Researcher: How does a small helical protein cover a surface where aliphatic and aromatic side chains lie among charges and exposed loop backbone? That is the problem posed by this site on a phospholipase D-like domain-containing protein from Butyrivibrio.

The target sequence is: MLTKLKKHVDVLREKLQNKADHVFVIYGDKPRQESSVNIVVITMNPETVGYEDTIELELLIDELQKVGILVRTTDDYSECYAVIDKTIVWHGGMNLLGKTDAWYNLIRIEDIHAAEELLEITEQMLK

The starting minibinder, with 63 residues and three helices, is: QEYTFFEFAEELVDNFVDNQPPDSEAAEEARELFEELKEEDDGESFFAEVLLAIALFTAISNQ

Modelled complex:
């Protein structure tokens, strides 16, 4: 198990070394009373980035999907945030998958209404 | 309050562990992997490694 996981991590680390600047991460989007946890990552549409970044972003998406992460794309990627269990919001302007960005500190908000509002905005962003 | 991405990553691991049965081997392995990745972190890909680890353990635990 750990050997297989480490292989995927090494592949992703190698491919991220000069890569996409913006990734949105949503974690635990099922009700917490369920026994399973799903991970959904929302990132840039590969067709909207520069040519050199398109191939690398496609490879990143492919690696995430290989480990069971649901990946969706959007053309509207103005902020980075994560929502956990529809109750916790984390946000900051950083590329969580490979680069340090202008947003140096994360803000954590535990608020069901804020989380639900962000999830609704996120679904509209994906339409 | 201001946090680093290490606190965010730890919350993801805690969320996974909290959703496992008591005495789960997967939960113990996830904790070990998180600590190992934290020691190896060069500052550019640590979160991606944690996210992939949690994703893989989540997929296995759902089977």
């Amino acid at each position: 198990m750990l050997t297989k996981l480490k292989k995927h991590v090494d592949v992703l680390r190698e491919k991220l070394q000069n890569k996409a600047d913006h990734v949105f991460v949503i974690y635990g989007d099922k009700p917490r009373q369920e026994s399973s946890v799903n991970i959904v990552v929302i990132t840039m549409n590969p067709e909207t980035v520069g040519y050199e970044d398109t191939i690398e972003l496609e490879l990143l998406i492919d690696e995430l999907q290989k480990v069971g992460i649901l990946v969706r794309t959007t053309d509207d990627y103005s902020e980075c945030y994560a929502v956990i269990d529809k109750t916790i919001v984390w946000h900051g302007g950083m590329n969580l998958l490979g680069k340090t960005d202008a947003w140096y500190n994360l803000i954590r908000i535990e608020d069901i209404h804020a989380a639900e509002e962000l999830l609704e905005i996120t679904e509209q962003m994906l339409k | 309050q201001e946090y680093t991405f290490f606190e965010f990553a730890e919350e993801l691991v805690d969320n996974f562990v909290d959703n496992q049965p008591p005495d789960s081997e997967a939960a113990e392995e996830a904790r070990e992997l998180f600590e190992e990745l934290k020691e190896e972190d060069d500052g550019e890909s640590f979160f991606a490694e944690v996210l992939l680890a949690i994703a893989l353990f989540t997929a296995i635990s759902n089977q």

Modeller: It has to bury greasy surface while leaving the polar groups with partners or water. All the structures and binding effects we discuss are computed predictions, not laboratory measurements.

Researcher: Is F5V+S45Q+T58I something I'd regret ordering?

Modeller: No, predicted binding improves, and this mutant becomes the baseline. In helix 3, Ile58 keeps threonine's contact with target Val37 and adds Ile39, a sensible nonpolar match. Loop residue Gln45 lies against target Arg13 without serine's hydrogen bond, while Val5 in helix 1, like the phenylalanine before it, only grazes the target. No single substitution can take the credit.

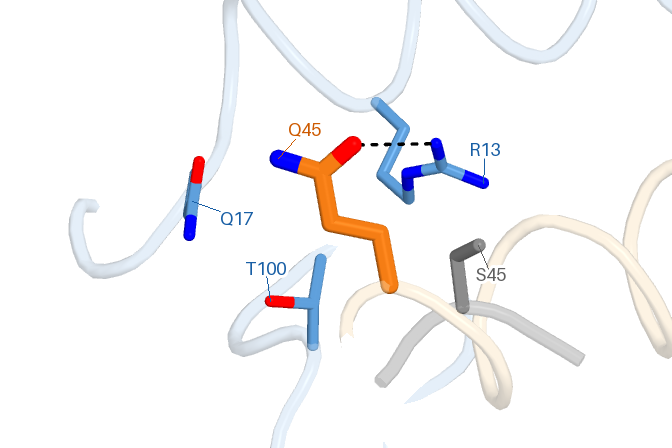
S45Q near target Arg13, Gln17 and Thr100, with the old binder laid onto the new pose, the old side chain gray, the new one orange and target residues blue. The close-ups each come from a single predicted structure, whose polar contacts are dashed; some don't hold up in repeat predictions, and the text doesn't count them.

Researcher: Does F8I+E44Q+E49Q leave binding intact?

Modeller: No, it is predicted to impair binding severely, and no reliable pose emerges. In the baseline, Phe8 of helix 1 nestles against target Ala82, Trp90 and Met94, and Glu49 of helix 3 forms a salt bridge with target Arg13. Binder Glu44 has no steady partner, so I suspect the loss of the ring or the bridge.

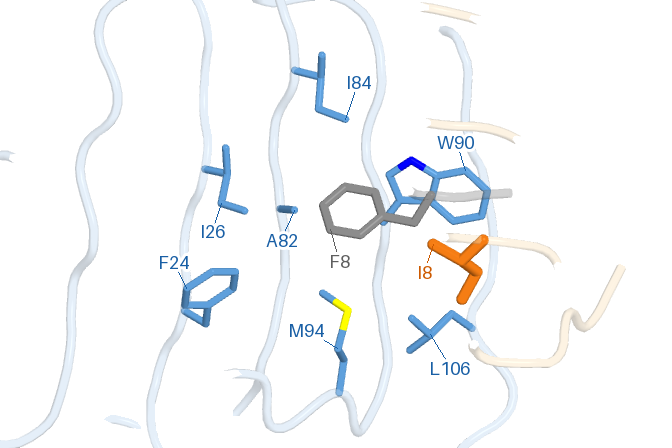
F8I among target Ala82, Ile84, Trp90 and Met94.

Researcher: Should I prioritize Y3M+Q20M+E36W?

Modeller: No, computed binding falls sharply, leaving the binder's placement uncertain. Of the replaced residues, only Tyr3, in the opening loop, has steady contacts: its side chain meets target Trp90 and Arg108, and its backbone bonds to target Leu106. Losing that ring may matter, though the other substitutions could contribute.

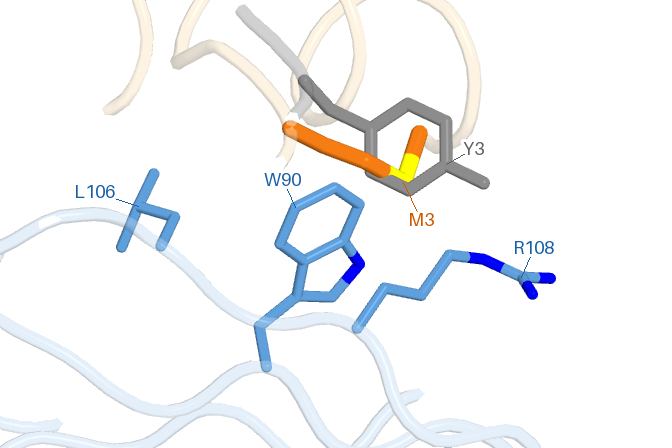
Y3M beside target Trp90, Leu106 and Arg108.

Researcher: Is V5F+F8V+E11W+N62L predicted to be the better binder?

Modeller: No, it is predicted to be far worse, with no dependable pose. Besides restoring Phe5 and shrinking Phe8 in the binder, it removes Glu11 from helix 1, which hydrogen-bonds to target Trp90 and pairs with target Arg108. Tryptophan cannot supply that charge, nor can leucine reproduce binder Asn62's hydrogen bond to the backbone of target Val37.

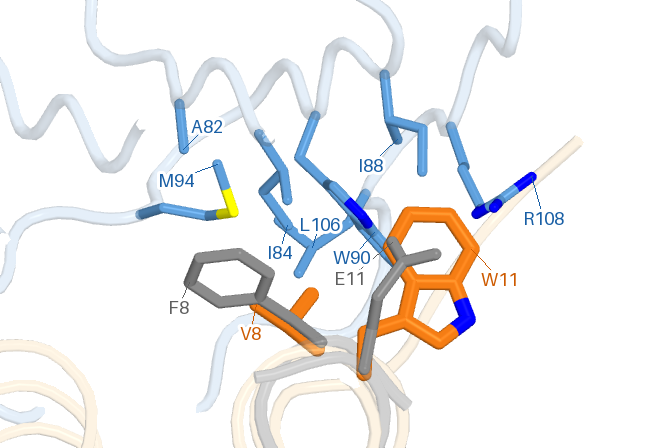
F8V+E11W laid onto the earlier design's pose, near target Ile84, Trp90 and Arg108.

Researcher: Does E7D make this a weaker binder?

Modeller: It is predicted to be stronger, in fact, and becomes the baseline. This helix 1 side chain gets shorter, keeps its charge and still only brushes target Trp90. The pose shifts and binder Leu52 gains contact with target Val67, but the local contacts don't explain the improvement.

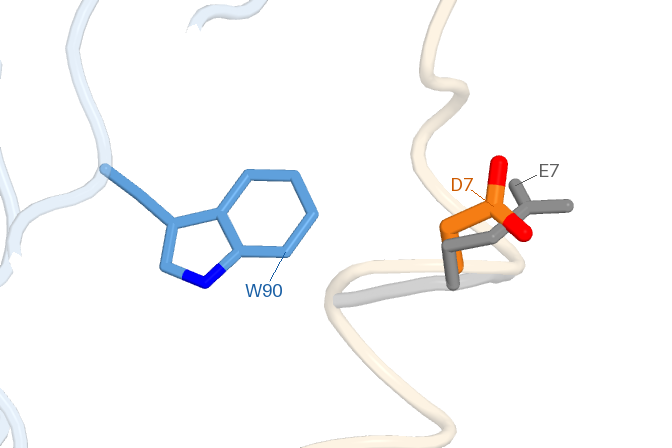
E7D next to target Trp90.

Researcher: Would I regret ordering E2R?

Modeller: Probably, as predicted binding gets worse. Binder Glu2 has no steady contact, and arginine merely skims target Asn105 and Leu106. The binder shifts, drawing its Val5 and Phe6 off target Thr100 and its Phe8 off target Trp103, which may outweigh the contacts gained elsewhere.

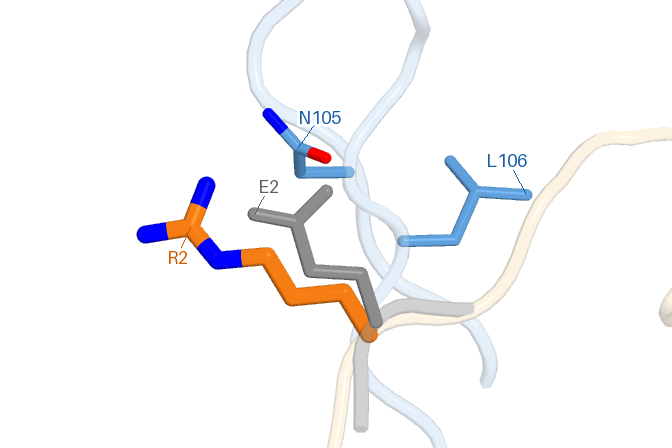
E2R beside target Asn105 and Leu106.

Researcher: Does binding survive F8M unharmed?

Modeller: No, modelled binding suffers greatly. Binder Phe8 touches target Ala82, Trp90, Met94 and Trp103, whereas methionine keeps only Trp90 from that set and adds Leu106. This substitution stands alone, suggesting that a flexible hydrophobic chain cannot fill the pocket as a broad, rigid ring does.

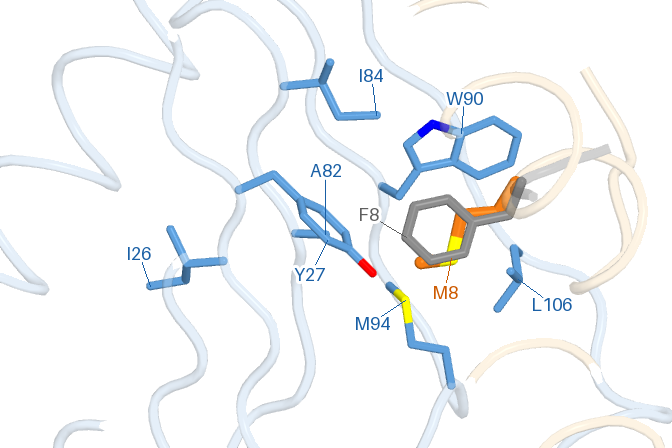
F8M among target Ala82, Trp90, Met94 and Leu106.

Researcher: Should F6L+E11I+E36D+N62Q be high on my list?

Modeller: No, predicted binding drops steeply, and no trustworthy pose remains. Isoleucine might suit target Ile84 and Ile88, which binder Glu11 rests against, but it cannot make glutamate's hydrogen bond or salt bridge. Binder Phe6, which leans on target Thr100, also changes, so the blame is uncertain.

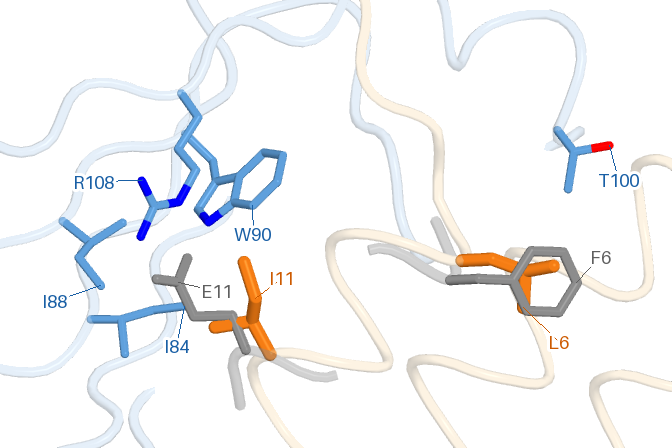
F6L+E11I near target Ile84, Ile88, Trp90, Thr100 and Arg108.

Researcher: Does F8M+N15A+E44G+L56I come out ahead of the baseline?

Modeller: No, it is predicted to be worse. Binder Met8 again misses target Ala82, Met94 and Trp103, and binder Ala15 loses asparagine's hydrogen bond to target Asp85. Ile56 in helix 3 keeps leucine's partners. Gly44 in the binder's loop gains backbone hydrogen bonding to target Thr100, perhaps softening the loss relative to F8M alone.

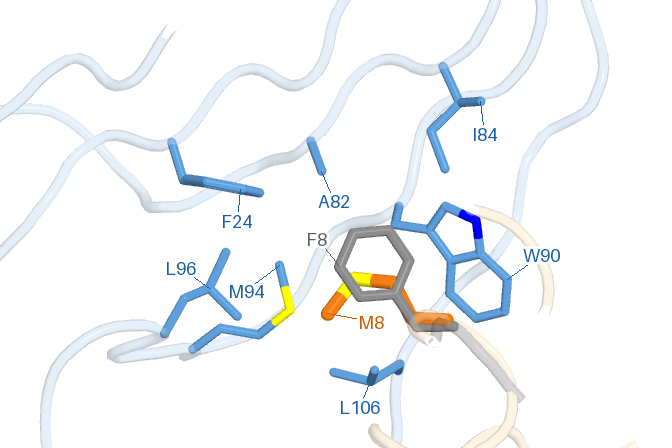
F8M near target Trp90, Met94, Leu96 and Leu106.

Researcher: I wonder whether F8M+G43E+E44G weakens binding.

Modeller: Yes, it is predicted to be much weaker. Binder Met8 reaches only target Trp90 and Leu96. In the loop before helix 3, position 43 loses its backbone hydrogen bond to target Thr100, and position 44 leaves target Lys99. The loop seems to offer no compensation for the missing ring.

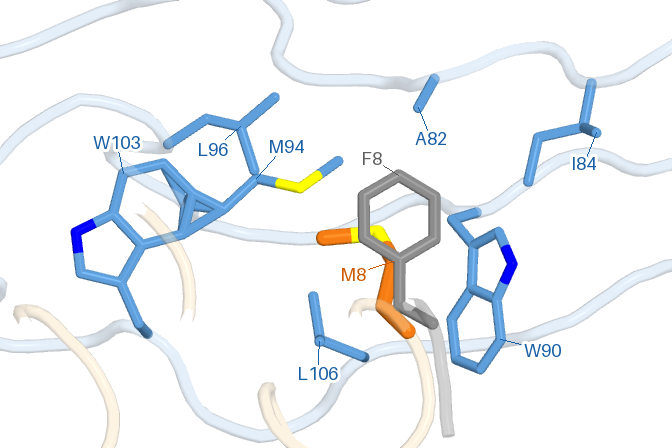
F8M with target Ala82, Trp90, Leu96 and Trp103.

Researcher: Is F8M's neighbour-helix set D7E+E11Q, together with Q45I+N62L, an order I'd regret?

Modeller: Probably, since computed binding is far worse and the pose is unresolved. Binder Gln11 keeps glutamate's shape but lacks the charge to pair with target Arg108. D7E also undoes an earlier gain, and Q45I changes a partner of target Arg13, so charge is only one possible cause.

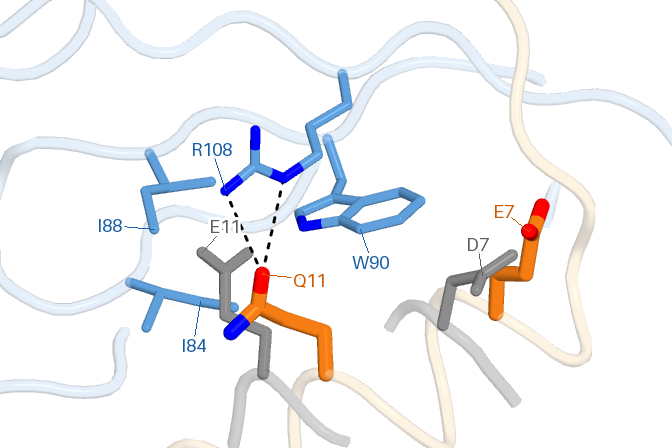
D7E+E11Q beside target Ile84, Ile88, Trp90 and Arg108.

Researcher: Does N15A alone leave binding intact?

Modeller: No, it impairs predicted binding. Asn15 in helix 1 hydrogen-bonds to target Asp85, while alanine hardly reaches Asp85 or neighbouring Ile84. With no other contacts changing, the lost bond is the likely cost.

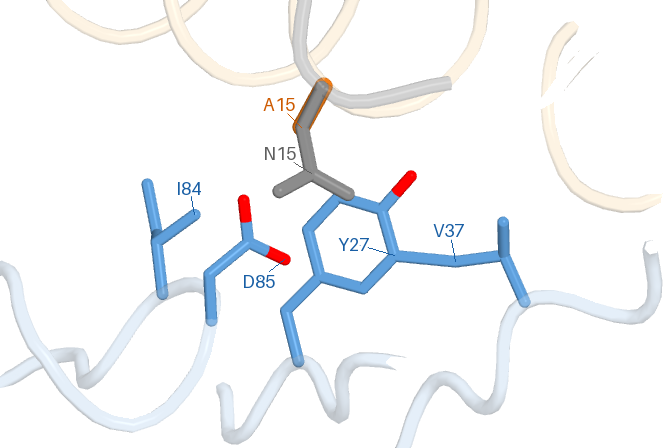
N15A near target Tyr27, Val37, Ile84 and Asp85.

Researcher: Should I give D7F priority?

Modeller: No, expected binding falls a long way. The ring only grazes target Trp90, as aspartate does, so it adds little packing. The pose shifts, giving helix 3 new contacts but pulling binder Val5 and Phe6 off target Thr100, apparently a poor trade.

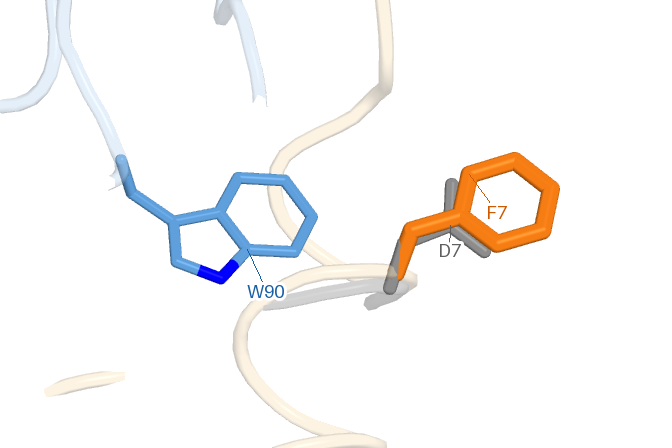
D7F next to target Trp90.

Researcher: Is N19R+D41S+E44G the better binder?

Modeller: No, it is predicted to be worse. Yet Arg19 in helix 1 looks well matched, replacing asparagine's glancing contacts with a salt bridge to target Asp85 and hydrogen bonds to the backbone of target Pro31 and Ser36. Meanwhile binder Gly44 gives up target Lys99, binder Ser41 remains without a partner, and the start of helix 1 loses contacts with target Thr100 and Trp103. The loop substitutions may mask a useful arginine.

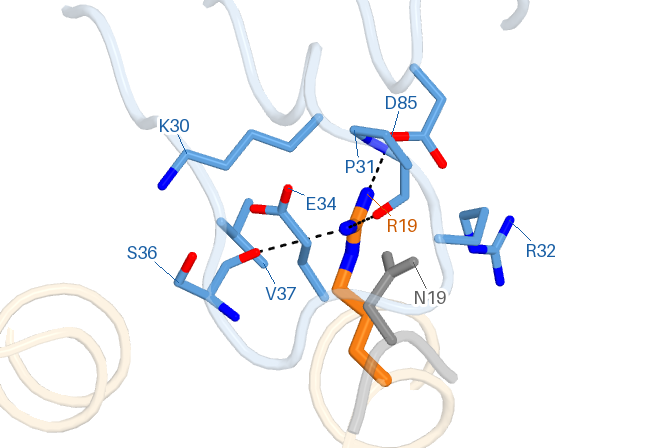
N19R among target Pro31, Arg32, Ser36, Val37 and Asp85.

Researcher: Might D42Q make the binder weaker?

Modeller: Yes, it is weaker in the prediction. Neither side chain at this loop position touches the target steadily, so direct contacts don't explain it. The binder does move, again giving up helix 1 contacts with target Thr100 and Trp103.

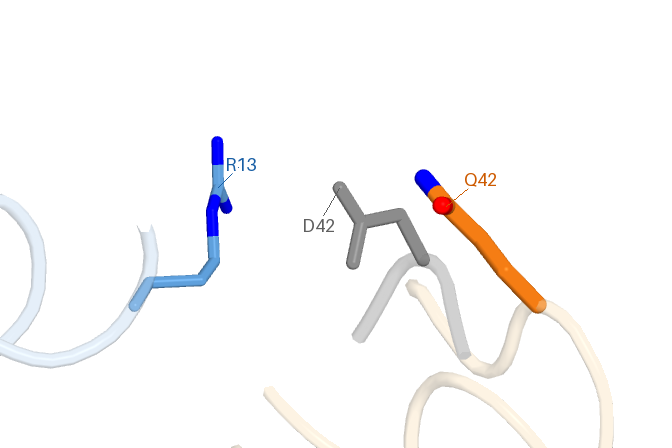
D42Q shown with target Arg13.

Researcher: Would I be sorry to have ordered Q45Y?

Modeller: Probably, because modelled binding gets much worse. Tyrosine keeps glutamine's contact with target Arg13 and adds Leu16, Gln17, Gly98 and Lys99. However, binder Phe6 loses target Thr100 and binder Phe8 loses target Trp103. A bulky ring may win local contacts at the expense of the fit elsewhere.

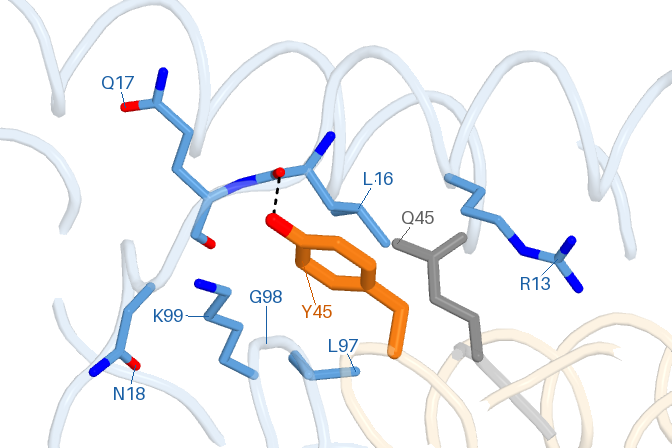
Q45Y among target Arg13, Leu16, Gln17, Gly98 and Lys99.

Researcher: Is binding preserved with T4L+V5L+L12V+Q45M?

Modeller: No, it is predicted to be badly impaired, and the binder finds no convincing placement. In the baseline, its Val5 fits against target Thr100 and Trp103, and its Leu12 against target Ile84. Enlarging one and shortening the other could unseat helix 1, though I can't separate that from the loop substitutions.

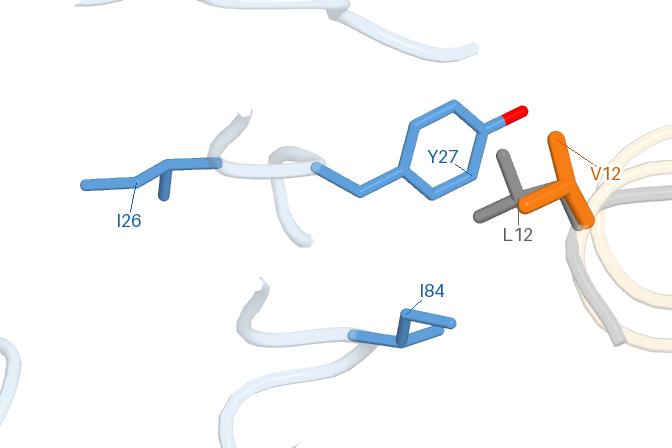
L12V near target Ile26, Tyr27 and Ile84.

Researcher: Is Y3K worth prioritizing?

Modeller: No, computed binding falls heavily. Binder Tyr3 lies against target Trp90, Leu106 and Arg108, and lysine retains only Trp90. It lacks the flat aromatic face, and its positive charge may be unwelcome near the arginine.

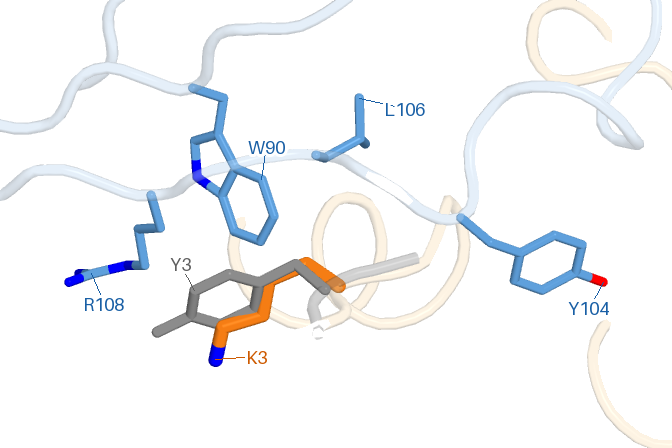
Y3K beside target Trp90, Tyr104, Leu106 and Arg108.

Researcher: Is N15A+D18R+N19R+A48L predicted to bind better than the baseline?

Modeller: Yes, it is predicted to be better, and its substitutions are kept. Binder Ala15 gives up the hydrogen bond to target Asp85, but Arg18, at a previously idle helix 1 position, and Arg19 both form salt bridges to that aspartate. Arg19 also hydrogen-bonds to the backbone of target Lys30, Pro31, Glu34 and Ser36. In helix 3, Leu48 reaches target Leu12, Leu60 and Leu96, where alanine only skimmed Leu96. Since N15A alone is unfavourable, the others presumably compensate, in unknown shares.

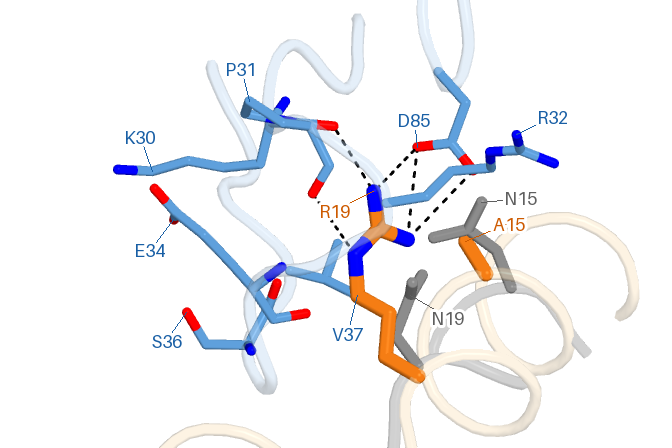
N15A+N19R near target Lys30, Pro31, Glu34, Ser36 and Asp85.

Researcher: Which design is best overall?

Modeller: That last mutant, which carries F5V+E7D+N15A+D18R+N19R+S45Q+A48L+T58I. It is predicted to bind far better than the starting design, with a confidently modelled interface.

Its sequence is: QEYTVFDFAEELVDAFVRRQPPDSEAAEEARELFEELKEEDDGEQFFLEVLLAIALFIAISNQ

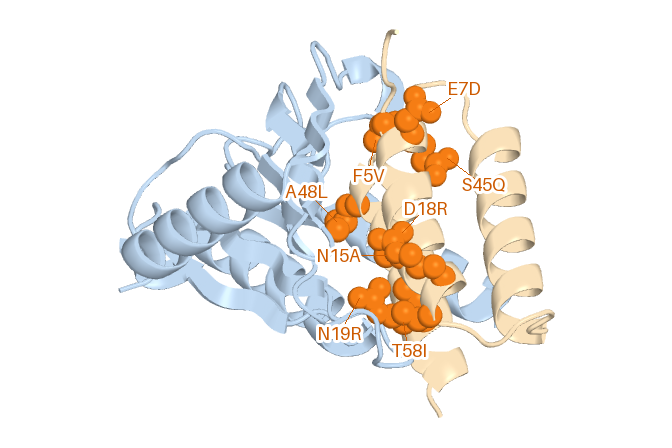
The final complex, with the target pale blue, the binder pale orange and side chains that differ from the start as orange spheres.

Researcher: So what does this target want from a binder?

Modeller: The predictions favor aromatic rings at binder positions 3 and 8, around target Trp90, and single substitutions support both. They also favor keeping binder Glu11 for target Trp90 and Arg108, although its replacements all come with other changes. Binder arginines at 18 and 19 suit target Asp85, with the latter also bonding to loop backbone. Along helix 3, hydrophobic side chains at 47, 48, 51, 52, 55, 56 and 58 cover the target's nonpolar surface, while binder Glu49 pairs with target Arg13. The arginines, Leu48 and Ile58 are supported only in combinations.

At binder position 7, the predictions prefer aspartate to glutamate or phenylalanine. They disfavor methionine at 8, lysine at 3, tyrosine at 45, and leaving target Asp85 without a partner. Even binder positions with no steady contact, such as 2 and 42, call for care, because substitutions there can shift the modelled pose and cost helix 1 contacts with target Thr100 and Trp103.